Designing a minibinder for ribosome-binding factor A

The target is ribosome-binding factor A from Spirochaetota.

Target sequence: MPQSNVNPRKLRLAEAILHIVQSAIIFEVEHKDIHKTTFINRVEISDDKKYAKIFVVPGSSDIAKIENEIDALNKISGFFRKKIASEVKVRVVPELKFVFDAGYIKAESVLKTLNNLNNEDNPQ

Starting binder sequence: SEREELDRIFGEFIERIKSNPDLSAEELRELFDRAVRELERISPPESRLFRNFRRALRIALEEAQRRR

Backbone model:
């Protein structure tokens, strides 16, 4: 991956963050807007290692619920940072930003659009 | 719905782990394998949904084994 900075330490940190955050969602987080089956698809660490972007596959297809879940995850990012600090030996724990994995939703939207076109229009 | 059944299977696995802190690593693996077989009855193994659930189950298994 040309822009992922194939640094073994960054890759291991991203993997550790993914596992720690996913595990915490499963076992420790209790929040009305956060599903226990909310998945962390991937984590990207910035080049300066100050930020970690966490791509979320939410448990709902309802856009309003997705937005609420992402907002809730970001509001409790301090909880996740504390767990990372306790389990990973790093000088500075990155700031966390949870984002909706648009790649997952775009793929589903494209499939729906293709199905509609195939059903409605015949080729010339 | 398919998602609701997958959520139930996942939730039951997590509840068994939490309710039985004395399970061995081998017993935890057996529960994991059983949960995966239940997922396979609901969703194709190549689907993104199945892969997401299996990955989450594996993370939960590894965390439970680590704590024991």
């Amino acid at each position: 991956m040309p822009q992922s900075n194939v640094n073994p330490r960054k890759l291991r940190l991203a993997e550790a963050i993914l596992h720690i955050v996913q595990s915490a969602i499963i076992f420790e987080v209790e929040h009305k807007d956060i599903h226990k089956t909310t998945f962390i698809n991937r984590v990207e660490i910035s080049d300066d290692k100050k930020y970690a972007k966490i791509f979320v596959v939410p448990g709902s297809s309802d856009i309003a619920k997705i937005e609420n879940e992402i907002d809730a995850l970001n509001k409790i990012s301090g909880f996740f940072r504390k767990k990372i600090a306790s389990e990973v030996k790093v000088r500075v724990v990155p700031e966390l930003k949870f984002v909706f994995d648009a790649g997952y939703i775009k793929a589903e939207s494209v499939l729906k659009t293709l199905n509609n076109l195939n059903n409605e229009d015949n080729p010339q | 719905s398919e998602r609701e059944e997958l959520d139930r299977i996942f939730g039951e696995f997590i509840e068994r782990i939490k309710s039985n802190p004395d399970l061995s690593a081998e017993e935890l693996r057996e529960l994991f394998d059983r949960a995966v077989r239940e997922l396979e009855r609901i969703s194709p193994p190549e689907s993104r949904l199945f892969r997401n659930f299996r990955r989450a189950l594996r993370i939960a298994l590894e965390e439970a084994q680590r704590r024991r």

Every structure and binding outcome here is a computed prediction, not a measurement.

Each trial mutates the template, the best binder so far. At the start, the binder's K18 rests on the target's F27, near the like-charged K36, and its N52 lies against the target's F39. Say we introduce K18Q and N52R: gain, loss, or no real change in binding?

Prediction: Loss. Q18 only grazes the target, while R52 leaves F39 to hydrogen-bond with the target's N41. Those bonds may not repay the lost packing, though either mutation could be responsible.

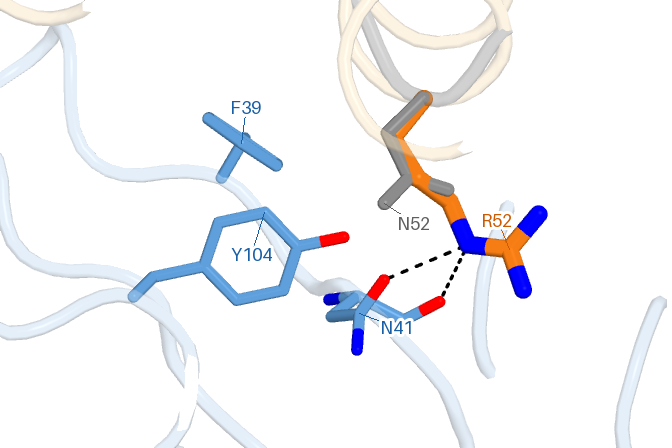
N52R near the target's F39, N41 and Y104, with the old side chain overlaid in gray, the new one in orange and target residues in blue. Each close-up shows one of several predicted models, with close polar atoms joined by dashes; only those that persist from model to model count as bonds in the text.

The binder's A56 touches the target's F39, and its R67 forms a salt bridge with the target's E28. In what direction, if any, would A56E and R67K move binding?

Prediction: Downward. E56 reaches the target's Q22, T37 and F39, but K67 holds no lasting contact. The broken salt bridge may be costly, as may a charge pressed against an aromatic ring.

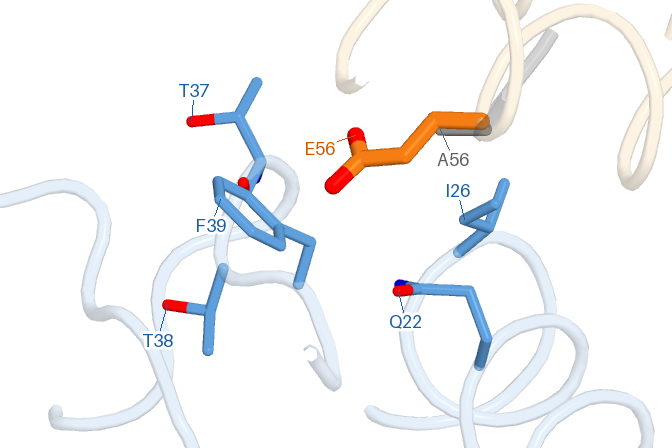
A56E beside the target's Q22, I26, T37, T38 and F39.

The binder's R3 hydrogen-bonds to the backbone of the target's T37 and lies on G59, while its E63 leans on the target's F27. Do R3Q and E63T weaken binding?

Prediction: Yes, greatly. Q3 keeps G59 but loses the hydrogen bond, and the binder's A56 slips off F39. T63 keeps F27 and bonds to the target's S23, so suspicion falls on losing the arginine, although the pair is not separated.

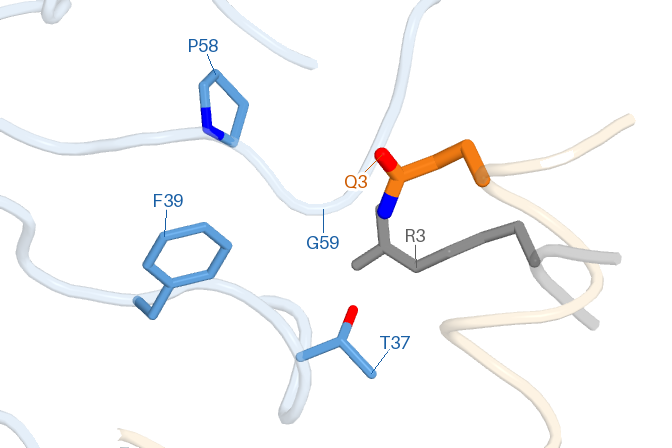
R3Q with the target's T37, F39, P58 and G59.

The binder's D7 touches and hydrogen-bonds to the target's T37. Before we order D7H, does it hurt binding?

Prediction: No, it is essentially neutral, and the template stays. H7 bonds to both the side chain and backbone of T37 and reaches the target's F39. Elsewhere the binder gains two polar contacts, but its R48 leaves the target's Y104, so the changes may cancel.

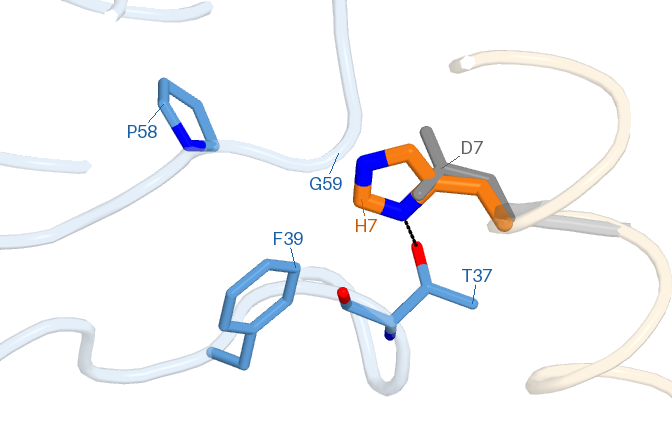
D7H, old and new overlaid, by the target's T37, F39, P58 and G59.

The binder's F53 sits against the target's T37 and F39, and its I59 against the target's H19, Q22 and S23. What do F53M and I59W do to binding?

Prediction: They weaken it sharply. M53 keeps only T37, W59 spreads over the target's L18, H19, Q22 and I26, and the binder shifts position. Tryptophan may be too bulky here, and flexible methionine may replace a ring poorly.

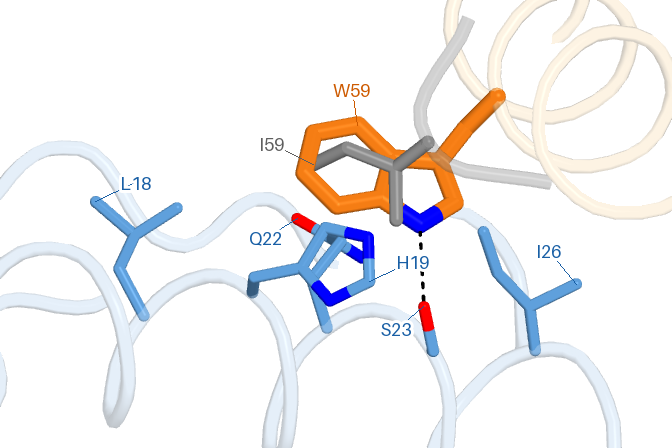
I59W among the target's L18, H19, Q22, S23 and I26.

The binder's I14 meets the target's I26, and its F53 meets T37 and F39. In brief, what is the expected effect of I14N with F53W?

Prediction: Much diminished binding. N14 still touches I26, but W53 trades its packing for a hydrogen bond to the target's Y104. The binder's R48 and A60 also lose contacts. A polar amide against isoleucine and an oversized ring are both plausible causes.

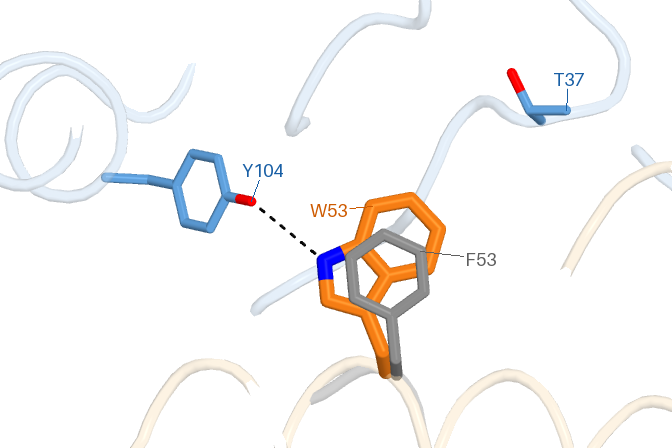
F53W, old and new overlaid, with the target's T37 and Y104.

The binder's N52 lies on the target's F39, while its R55 touches the target's L18 and bonds to the backbone of N41. Suppose we make N52R and R55S: gain, loss, or no real change?

Prediction: Loss. R52 contacts F39 and N41 and bonds to the backbone of the target's I40, while S55 makes no stable contact. Arginine at 52 again adds hydrogen bonding without a predicted benefit, but we cannot divide the blame.

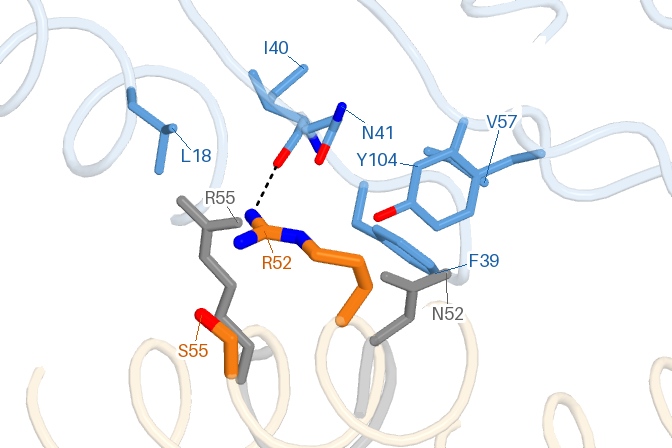
N52R and R55S near the target's L18, F39, I40, N41, V57 and Y104.

Recall that the binder's R3 engages the target's T37 and G59, and its I14 the target's I26. Which way, if any, would R3K and I14V move binding?

Prediction: Downward. K3 bonds to the backbone of the target's P58 instead, V14 keeps I26, and the binder's A56 loses F39. Lysine preserves the charge, but perhaps cannot reproduce arginine's hydrogen-bonding geometry. The smaller valine may also contribute.

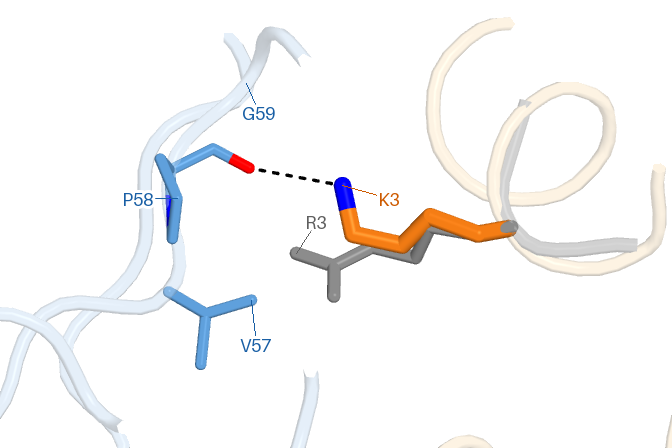
R3K, old and new overlaid, beside the target's V57, P58 and G59.

The binder's R3 and F53 both contact the target's T37, with R3 also on G59 and F53 on F39. Do R3K and F53W together weaken binding?

Prediction: Yes, they do. W53 retains both partners this time, but K3 merely brushes the target's P58 and G59, and the binder's A56 again loses F39. Every replacement of R3 has lost the T37 backbone bond, which suggests that it matters.

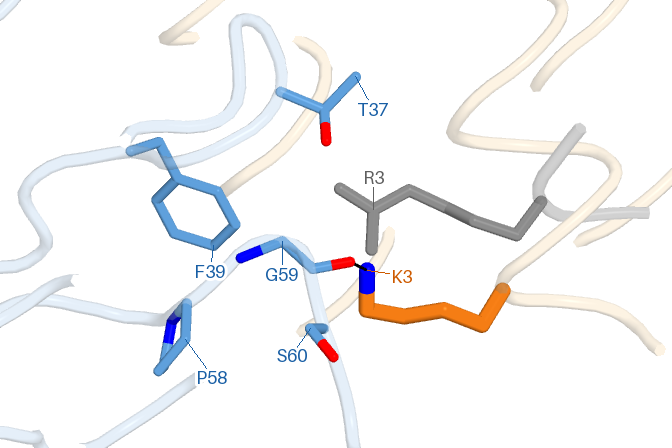
R3K with the target's T37, F39, P58, G59 and S60.

The binder's F10 spans the target's I26 and T37, and its K18 rests on the target's F27 near K36. Would ordering F10L with K18V cost us binding?

Prediction: Yes, binding suffers. V18 keeps F27 and removes the like charge, but L10 reaches only T37. Leucine is probably too small to cover I26 as the ring does, though its effect is not isolated.

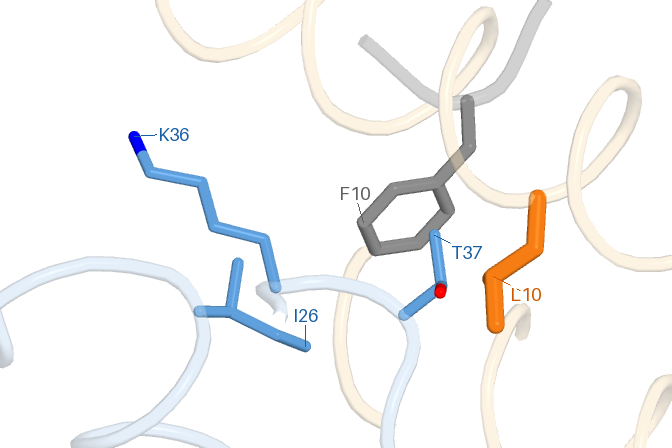
F10L by the target's I26, K36 and T37.

The binder's R55 contacts the target's L18 and N41, and its I59 sits against the target's H19, Q22 and S23. What do R55S and I59V do to binding?

Prediction: They strengthen it, and both enter the template. S55 has no steady partner, while V59 keeps all three. The contacts do not explain the gain, though smaller side chains might let the helix settle more comfortably.

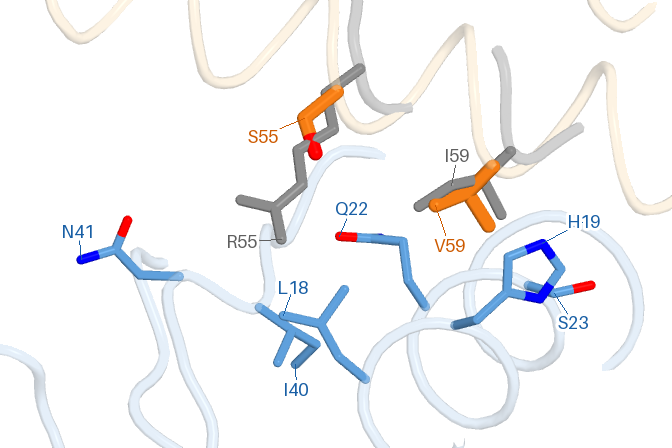
I59V and R55S with the target's L18, H19, Q22, S23, I40 and N41.

In this template, the binder's E62 hydrogen-bonds to the target's H19, and its E63 lies on the target's S23 and F27, close to the like-charged E87. What effect should we expect from E62D and E63T?

Prediction: Enhanced binding, so both are carried forward. D62 simply touches H19, while T63 keeps F27 and hydrogen-bonds to S23. That bond and relief from charge repulsion may help. The gain also makes R3Q the likelier culprit in its earlier pairing with E63T.

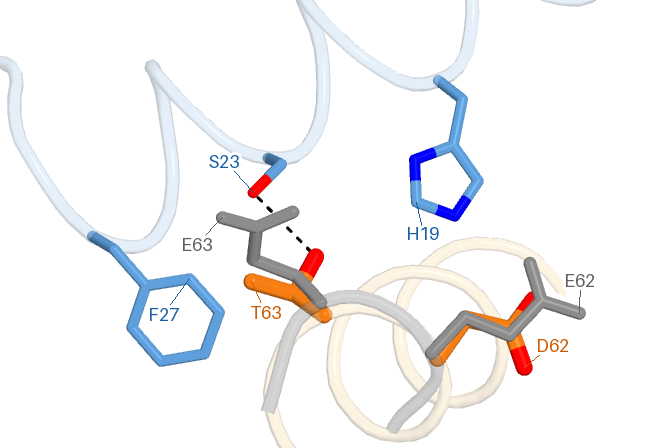
E63T and E62D beside the target's H19, S23 and F27.

The binder's R66 has no persistent contact with the target. Say we build in R66Y: gain, loss, or no real change?

Prediction: A large loss. Y66 finds no lasting partner either, and the contacts offer no explanation. Arginine might support the binder's own helix or its charge balance.

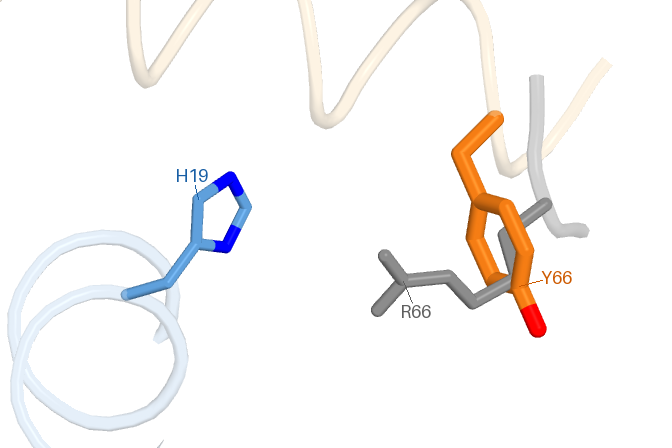
R66Y and the target's H19.

The binder's F53 lies on the target's T37 and F39, and its A60 on the target's F27. Where, if anywhere, would F53M and A60D take binding?

Prediction: Steeply downward. The complex cannot be modelled reliably, so the new contacts are unknown. Aspartate would put a charge against a hydrophobic surface, a likely penalty, but F53M has also appeared in another large predicted loss.

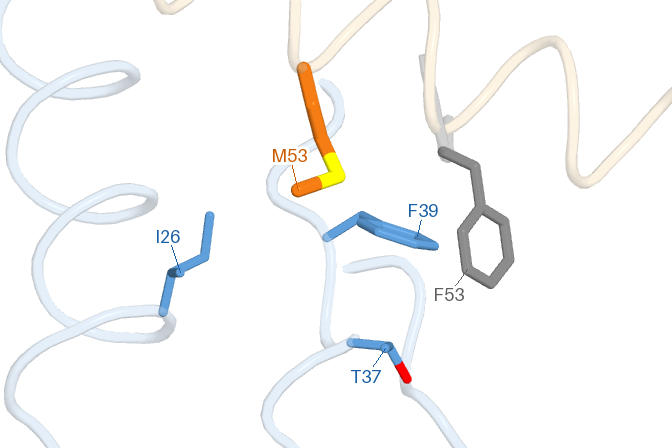
F53M laid onto the template's pose, with the target's I26, T37 and F39.

The binder's A56 touches only the target's F39. Does A56M weaken binding?

Prediction: No, it strengthens it, and M56 joins the template. Methionine reaches the target's Q22, T37 and F39. The binder's S55 now touches F39 too, while its F53 lets go of it. Glutamate reached the same three residues in a losing pair, so the benefit probably comes from filling this space with a nonpolar side chain.

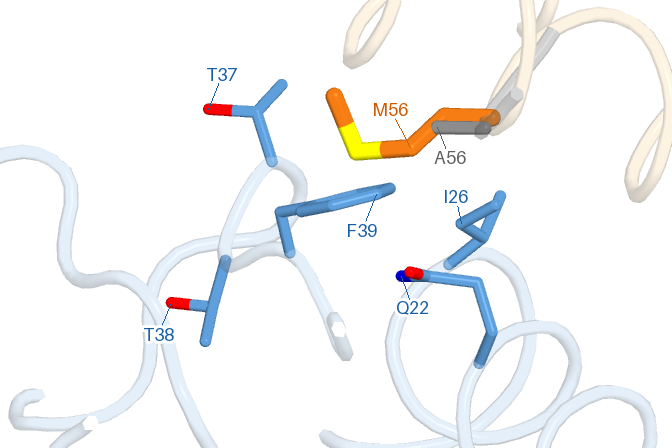
A56M among the target's Q22, I26, T37, T38 and F39.

The binder's N52 now rests on the target's F39 and hydrogen-bonds to Y104, while its M56 covers the target's Q22, T37 and F39. Before N52I and M56N go on the order sheet, do they hurt binding?

Prediction: Yes, severely. I52 touches the target's F39, N41 and V57, but its side chain cannot bond to Y104. N56 loses T37. Swapping the polar and nonpolar roles probably suits these sites poorly, despite some new contacts elsewhere.

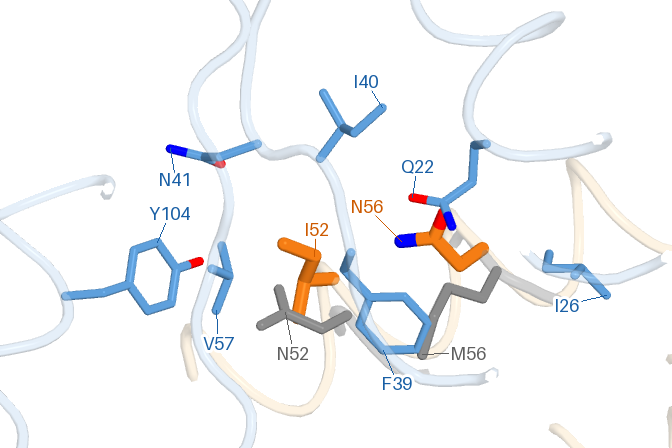
M56N and N52I with the target's Q22, I26, F39, I40, N41, V57 and Y104.

The binder's K18 now just skims the target's F27, and its N52 holds F39 and Y104. What do K18A and N52R do to binding?

Prediction: They weaken it. A18 has no stable contact. R52 bonds to the target's backbone at T37 and P58 and lies against F39, V57 and Y104, while the binder's M56 loses Q22. All three pairs containing N52R fare worse, suggesting that arginine is too large for this site.

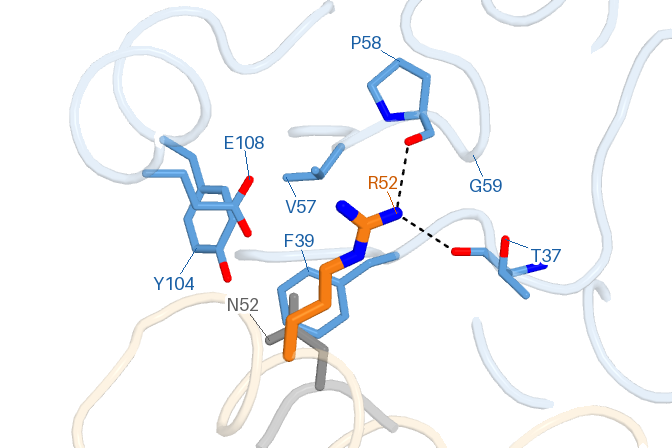
N52R amid the target's T37, F39, V57, P58, G59, Y104 and E108.

With the binder's K18 still only grazing the target's F27, what is the expected effect of K18L alone?

Prediction: No appreciable effect, so the template stays. L18 settles against F27, but the contact seems too peripheral to matter. This tolerance hints that the earlier losses involving K18 owe more to the accompanying mutations.

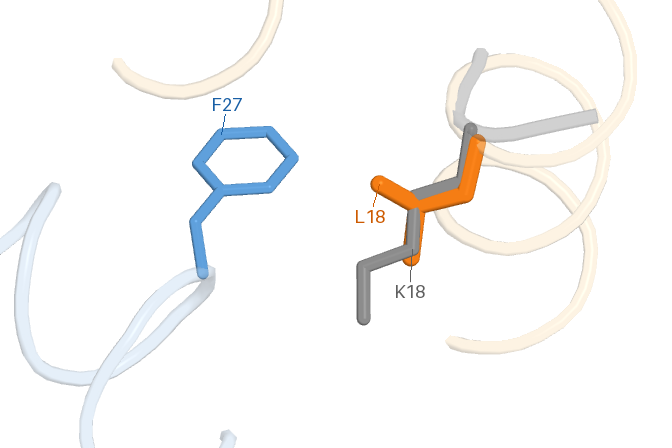
K18L next to the target's F27.

The best design overall carries R55S, A56M, V59 in place of I59, E62D and E63T. It is predicted to bind far better than the start, with a confidently modelled interface.

Final binder sequence: SEREELDRIFGEFIERIKSNPDLSAEELRELFDRAVRELERISPPESRLFRNFRSMLRVALDTAQRRR

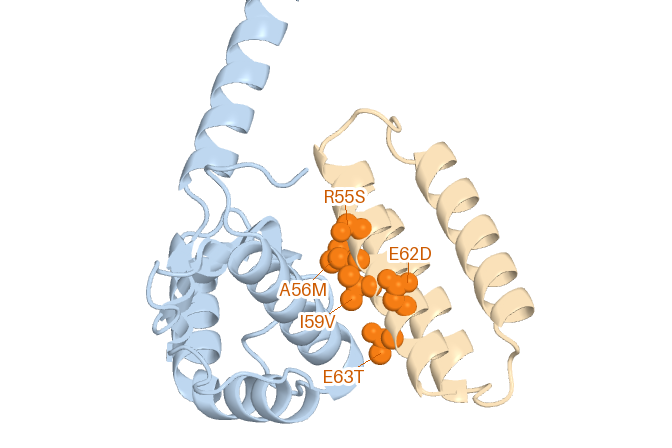
The final complex, with the target in pale blue, the binder in pale orange and the changed side chains as orange spheres.

So what does this target want? The predictions favor nonpolar cover for its I26, F27, T37 and F39, supplied by the binder's F10, I14, I17, F53, M56 and A60. Methionine at binder position 56 is the only gain traced to a single mutation. Compact side chains are favored nearby: serine at 55, valine at 59 against the target's H19, Q22 and S23, aspartate at 62, and threonine at 63 bonding to the target's S23.

Around this core, the predictions favor keeping the binder's R3 bonded to the target's T37, N52 bonded to the target's Y104, and R67 paired with the target's E28. Binder position 7 accepts aspartate or histidine as a partner for T37, and position 18 accepts lysine or leucine.

They disfavor tyrosine in place of the binder's R66, although that arginine has no steady partner. On the weaker evidence of paired mutations, they also argue against replacing R3, F10 or F53, against bulk at 52 or 59, and against polar or charged side chains at 14, 56 or 60. Extra contacts alone do not guarantee better predicted binding.